# A helical minibinder against a DUF86 domain-containing protein

A phenylalanine in a loop near the target's C-terminus was the most distinctive residue of this site, flanked by side chains from two helices of a 93-residue minibinder. The target was a DUF86 domain-containing protein from Bacillales, or possibly one domain of it.

Target: MYFVDRKRIEQVLTYMEEVTQYIESEPLLTDKKSGLALERAVAVLIESIIDVGNQLIDGFIMRDPGGYEDIIDILEDETVITGQECVELKRIIQLRKTLAYEYTTIDHQQLYQTVTEQLKGVKHFPQAVRVYLKNELGVITAFLPEEQ

Starting binder: HLSEEEKKVLAAKVLATVAAFRELMLKKAYKFKKKLKNTELDLERLQQIRQIVANYKGDALAAVRRKGLSEAFYQEVRRRMEQVQREVEEIIN

Here is the predicted structure of the unmutated complex.
């Protein structure tokens, strides 16, 4: 149980990188279709952070989270992410309420601005996780046969 | 067959790896102890930490055998891993 599904985590991290590239490179405020694409893109980023965070918490025996934002605090406590990244990722997580429950009144300009202001932490998250996995698993698996 | 020099290099690498594992597990045990809420789930996670150390001891000893290192070295690695187990227990308890 000190192991995580590295393949699944890497798939999620790679997809997060594709989604953040999409947000940065595409005009997402031009019509209703692009506004819905923005909503879906942000929702995917939020769920990806939660999914990866929960997998790290379970796989590396971290404390139990009290809620979605607490997942980010745990990752900072375990030095997966920095304090600044913790702030930025929490602001992204806080959009979950808007997207899930307040979806009839979403201001797409405000959503886009909020996401892009915090995007540095979201963009770095995949590499932060990869570094954590490399450091922690490299030691743990050092004596296993190399075909792993 | 490995030369005596190659065996020394390999043995040193094994001990360095065990030392890195020790540092990782002591750090993990300390951080977890500091944040405990003493729930049943916390107690189960303490047992998971113990099991990780026990499994790693087995893996290390198996690796020593596969590398063809001496019985004396095997027992040295065993003693070091048993010390890691005691140090983890001291932090947890």
């Amino acid at each position: 149980m000190y192991f995580v599904d590295r393949k699944r985590i890497e798939q999620v991290l790679t997809y997060m990188e594709e989604v953040t590239q999409y947000i940065e490179s595409e005009p997402l405020l031009t019509d209703k279709k692009s506004g819905l694409a923005l909503e879906r893109a942000v929702a995917v980023l939020i769920e990806s952070i939660i999914d990866v965070g929960n997998q790290l918490i379970d796989g590396f025996i971290m404390r139990d989270p009290g809620g979605y934002e607490d997942i980010i605090d745990i990752l900072e406590d375990e030095t997966v992410i920095t304090g600044q990244e913790c702030v930025e990722l929490k602001r992204i997580i806080q959009l979950r309420k808007t997207l899930a429950y307040e979806y009839t009144t979403i201001d797409h300009q405000q959503l886009y601005q909020t996401v892009t202001e915090q995007l540095k932490g979201v963009k770095h998250f995949p590499q932060a996780v990869r570094v954590y996995l490399k450091n922690e698993l490299g030691v743990i698996t050092a004596f296993l046969p190399e075909e792993q | 067959h490995l030369s005596e020099e190659e065996k020394k290099v390999l043995a040193a690498k094994v001990l360095a790896t065990v030392a890195a594992f020790r540092e990782l597990m002591l750090k993990k045990a300390y951080k977890f102890k500091k944040k405990l809420k003493n729930t049943e789930l916390d107690l189960e996670r303490l047992q998971q930490i113990r099991q990780i150390v026990a499994n790693y001891k087995g893996d290390a000893l198996a690796a020593v055998r596969r590398k063809g290192l001496s019985e004396a070295f095997y027992q040295e690695v065993r003693r070091r891993m048993e010390q890691v187990q005691r140090e983890v227990e001291e932090i947890i308890n």

From that phenylalanine, F143, the site extended over the target's hydrophobic V139, I140 and I61 to its acidic D64, D77 and E78. Every structure described here was computed, as was every gain, loss or neutral result; none was measured. Each mutant was made from the current lead, the best design so far, and compared with it.

## R66→E

Binder R66, in helix 2, hydrogen-bonded to the backbone of target F143 and lay against P145. Reversing its charge was computed to be unfavorable, and arginine stayed. The mutant could not be placed reliably on the target, but glutamate probably could not replace arginine as a hydrogen-bond donor.

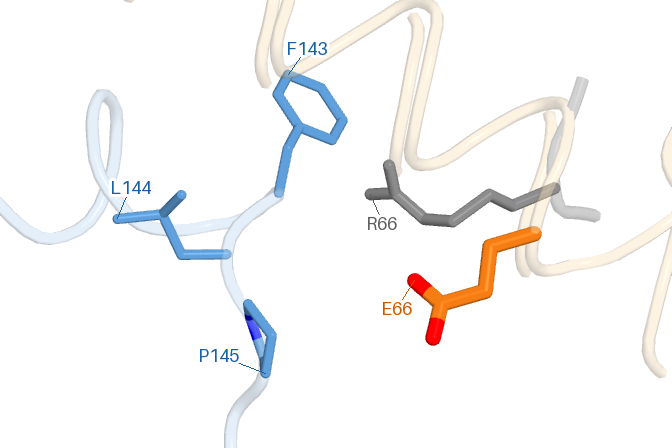
R66→E near target F143, L144 and P145, with the old side chain in gray, the new one in orange and target residues in blue. In every panel, a dashed line is a polar contact in that particular model; the description keeps to bonds found in a majority of the models.

## F32→I

In helix 1, binder F32 only grazed target I61. Isoleucine was computed to be favorable, and this mutant became the current lead. I32 settled against I61, although binder R45 lost its salt bridge to target D64. The compact, branched side chain may have fitted this loop better than a ring.

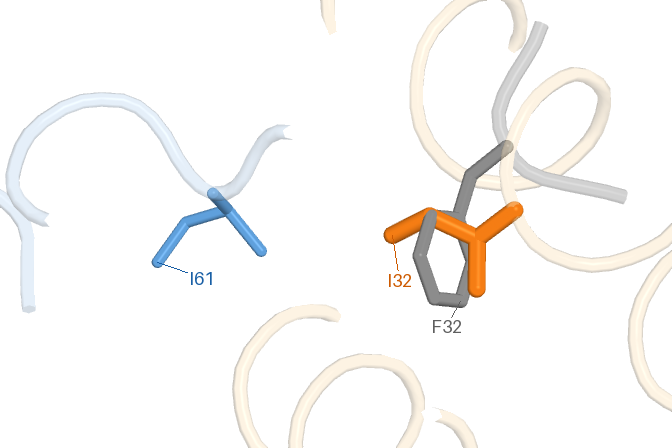
F32→I beside target I61.

## I52→V

Binder I52, in helix 2, touched target Y2 and I61. Trimming it to valine was computed to be favorable and was carried forward. V52 contacted target M1 and Y2, while binder F21 gained contact with target I140. Removing a methyl group may have let the neighboring surfaces sit closer.

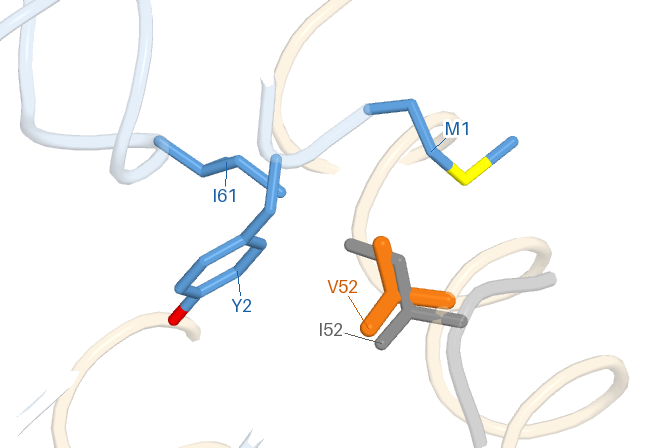
I52→V with target M1, Y2 and I61.

## Y56→L

Binder Y56, in helix 2, rested against target I140 and F143 and hydrogen-bonded to the V139 backbone. The computed effect of leucine was strongly unfavorable, so tyrosine remained. L56 reached only F143, and binder F21, L24 and M25 lost their respective contacts with target I140, E136 and Y2. Tyrosine's ring and hydroxyl together seemed to support the surrounding interface.

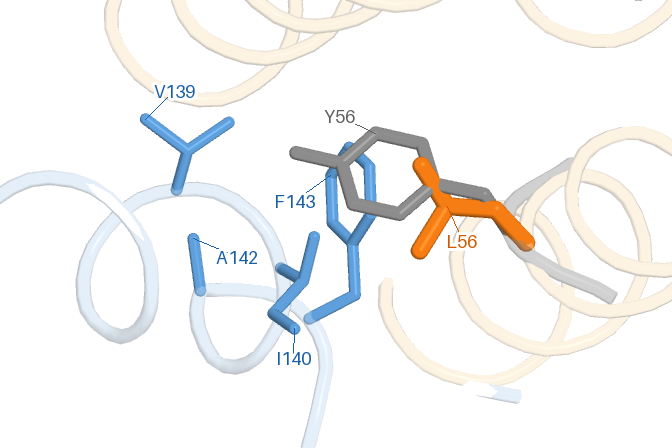
Y56→L among target V139, I140, A142 and F143.

## Q48→L

Binder Q48 leaned on target I61 from helix 2. Mutation to leucine was computed to be neutral and was not kept. L48 touched the same residue; elsewhere, binder R45 recovered its bridge to target D64 and binder F21 parted from target I140. Extra hydrophobicity apparently offered little here.

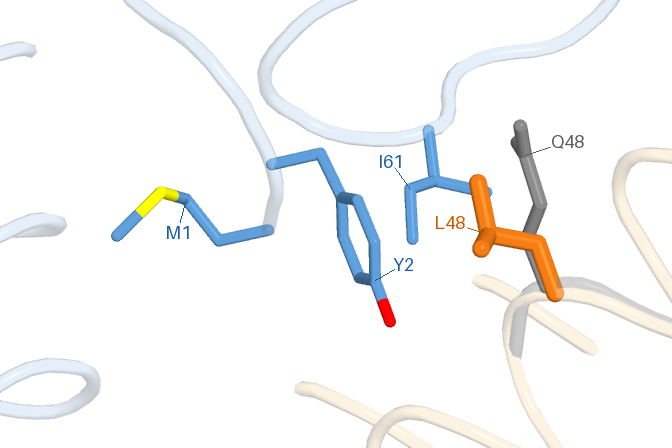
Q48→L near target M1, Y2 and I61.

## Y56→W

Tryptophan replaced the binder tyrosine that bonded to the target's V139 backbone and touched I140 and F143. This mutation was computed to be unfavorable and was set aside. W56 preserved those interactions and added a hydrogen bond to the I140 backbone, but binder V18 lost contact with target F143. Tryptophan probably imitated tyrosine better than leucine had, while its bulk disturbed nearby packing.

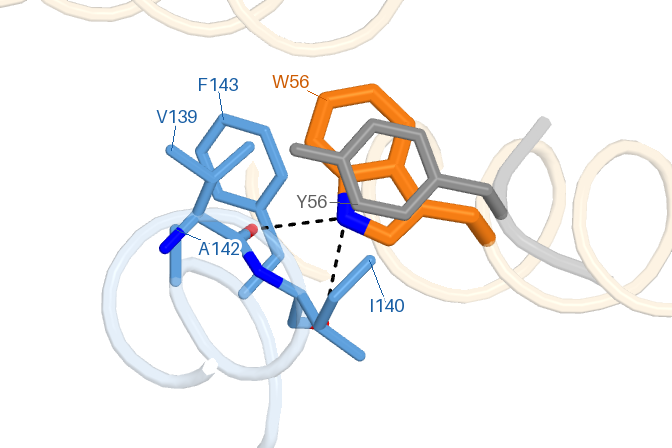
Y56→W with target V139, I140, A142 and F143.

## F21→S

The ring of binder F21, in helix 1, covered target V139 and I140. Serine was computed to be unfavorable, leaving the current lead unchanged. S21 hydrogen-bonded to the V139 backbone, but the binder shifted into contact with target F3, and binder K28 lost its bonds to target F60 and E78. A small polar group seemed unable to hold the position that nonpolar bulk had maintained.

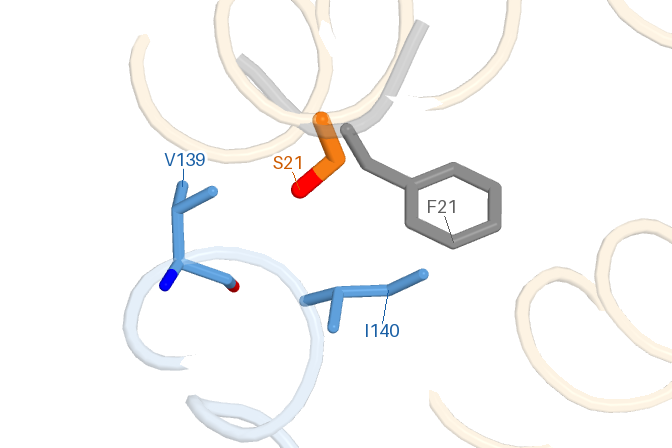
F21→S near target V139 and I140, with the old binder laid onto the new pose.

## L41→P

Binder L41, early in helix 2, touched target D64. Proline made no appreciable computed difference and was not adopted. It had no stable target contact, and binder I32 and D42 lost interactions with target M62 and D64, respectively, while binder R45 again bridged to D64. Proline is often tolerated near the start of a helix, which may explain the result.

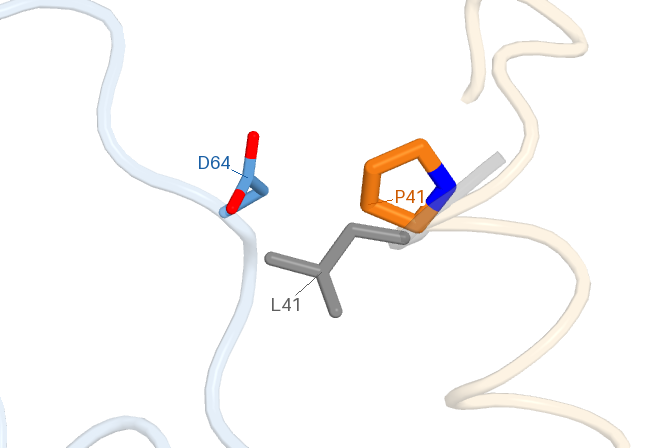
L41→P beside target D64.

## K31→N

From helix 1, binder K31 touched target D77, hydrogen-bonded to its backbone and formed a salt bridge with E78. The change to asparagine was computed to be favorable and entered the current lead. N31 kept the D77 interactions and hydrogen-bonded to E78, while binder K27 gained hydrogen bonds to target T79 and the E78 backbone. The shorter, uncharged amide may have made room for that neighboring lysine.

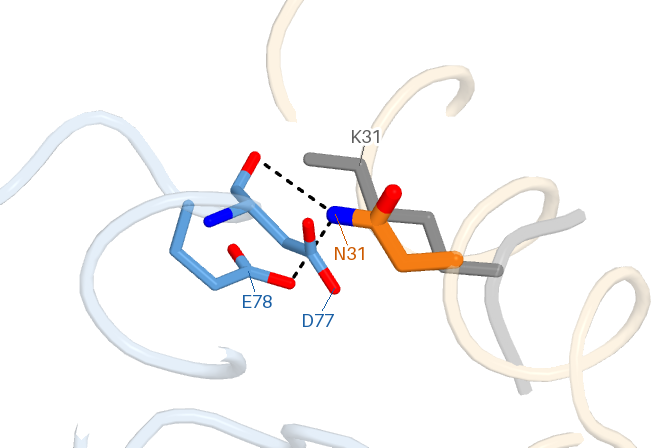
K31→N with target D77 and E78.

## L24→I

Binder L24, in helix 1, lay against target E136 and V139. Its isomer isoleucine was computed to be favorable and was retained. I24 touched the same residues, so the contacts did not explain the gain.

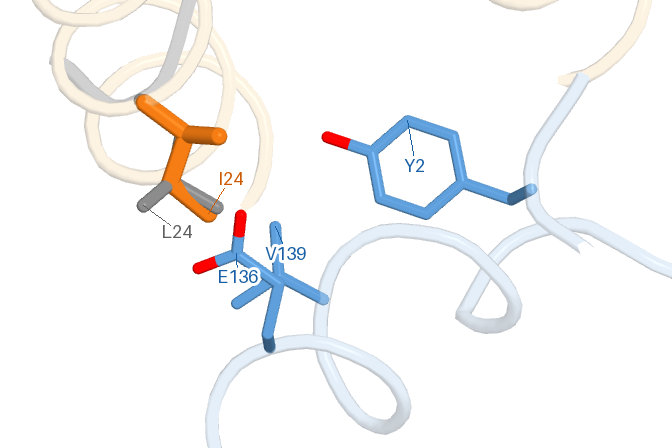
L24→I near target Y2, E136 and V139.

## D42→A

Binder D42, in helix 2, hydrogen-bonded to the backbone of target D64, with their negative charges close together. The alanine mutant was computed to be neutral, and aspartate stayed. A42 made no persistent target contact, while binder R45 regained its bridge to D64. Better electrostatics may have offset the lost hydrogen bond.

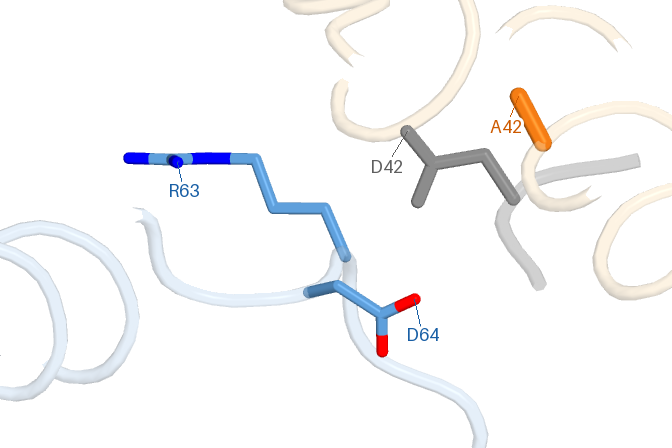
D42→A beside target R63 and D64.

## A60→S

Binder A60, in helix 2, sat against target F143. With serine, the computed outcome was essentially unchanged, and the current lead kept alanine. S60 still touched F143, and binder Q48 gained contact with target M1. Either small side chain appeared to fit beside the ring.

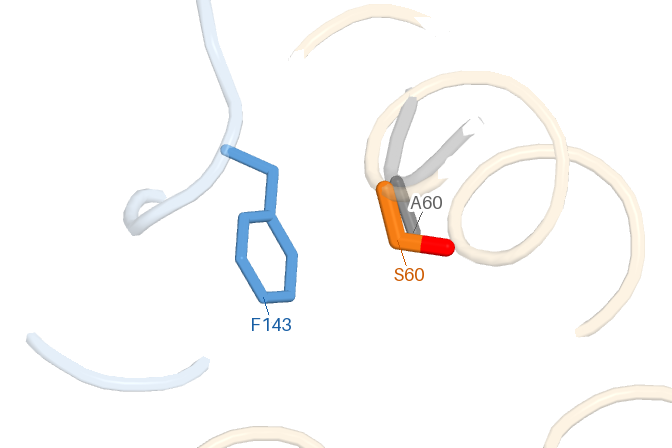
A60→S beside target F143.

## K28→Y

Binder K28, in helix 1, touched target Y2 and F60, hydrogen-bonded to Y132 and the F60 backbone, and formed salt bridges with E78 and E136. Tyrosine was computed to be strongly unfavorable and was discarded. In a shifted pose, Y28 met target F3, F60 and I61 and hydrogen-bonded to E136. Binder K27 and N31 made new interactions but lost their respective bonds to target T79 and D77. An uncharged ring probably could not serve the cluster of acids and acceptors surrounding the lysine.

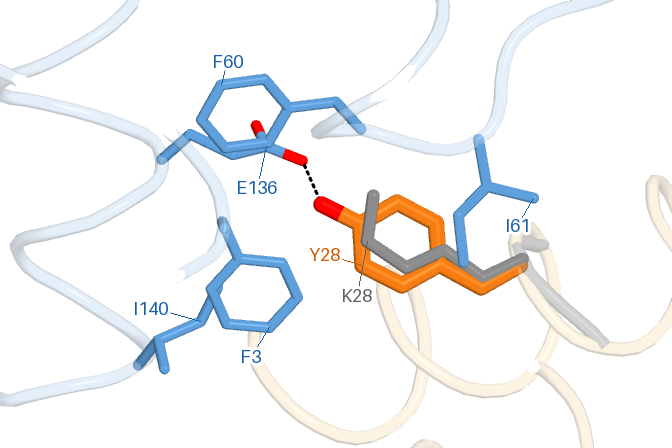
K28→Y among target F3, F60, I61, E136 and I140, with the old binder laid onto the new pose.

## G58→E

Binder G58, in helix 2, had no consistent contact with the target. Introducing glutamate was computed to be neutral, and glycine remained. E58 found no stable partner either, presumably because it lay outside the interface.

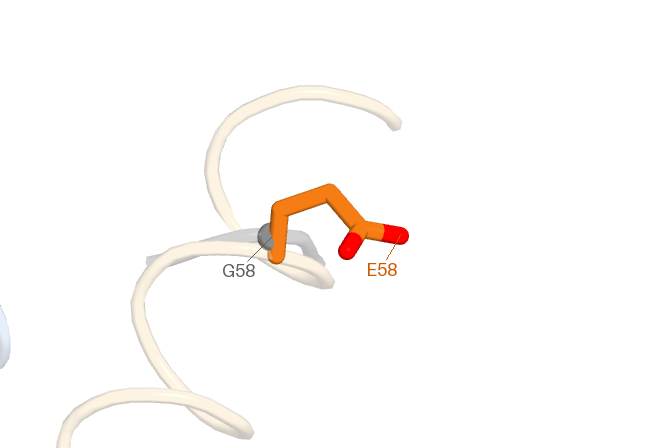
G58→E, with no target residue close enough to be drawn.

## L36→G

Binder L36 occupied a loop and made no lasting target contact. Replacing it with glycine was computed to be favorable, and the mutation was kept. G36 merely brushed target R63, but binder I32 and K35 gained contact with target I61 and D77, respectively, and binder T39 hydrogen-bonded to target D64. K35 also no longer lay near the like charge of R63. Glycine's backbone freedom may have let the loop position its neighbors better.

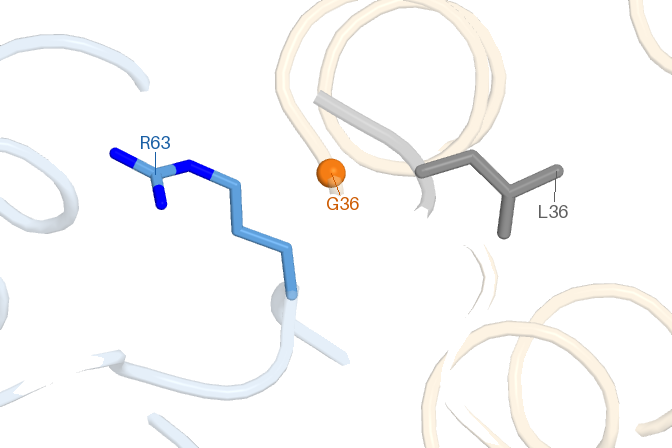
L36→G near target R63.

## The resulting design

The best design combined F32→I, I52→V, K31→N, L24→I and L36→G. It was computed to be far more favorable than the start, with a confidently predicted interface.

Final binder: HLSEEEKKVLAAKVLATVAAFREIMLKKAYNIKKKGKNTELDLERLQQIRQVVANYKGDALAAVRRKGLSEAFYQEVRRRMEQVQREVEEIIN

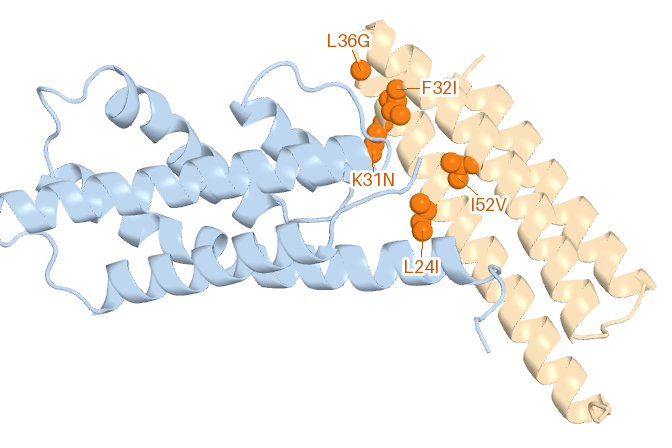
The final complex, with the target in pale blue, the binder in pale orange and side chains that differ from the start as orange spheres.

## What this target wants from a binder

The predictions favored a largely nonpolar cradle for target F143, including binder V14, T17, V18, A60 and A63, with R66 bonding to the target backbone. Beside target V139 and I140, they favored phenylalanine at binder position 21, isoleucine at 24 and tyrosine at 56. Compact, branched side chains were preferred at binder positions 32 and 52: isoleucine against target I61 and valine against Y2.

At the target's acidic surface, the preferred binder had lysine at 28 to reach E78 and E136, a neutral amide at 31 beside D77 and E78, and glycine in the loop at 36. The salt bridge from binder R45 to target D64 seemed dispensable, since it vanished in a favorable mutant and returned in neutral ones.

The changes to avoid, by these predictions, were above all leucine at binder position 56 and tyrosine at 28, followed by tryptophan at 56, serine at 21 and glutamate at 66. At positions 21 and 56, a new hydrogen bond did not make up for the loss of a side chain that appeared to fit.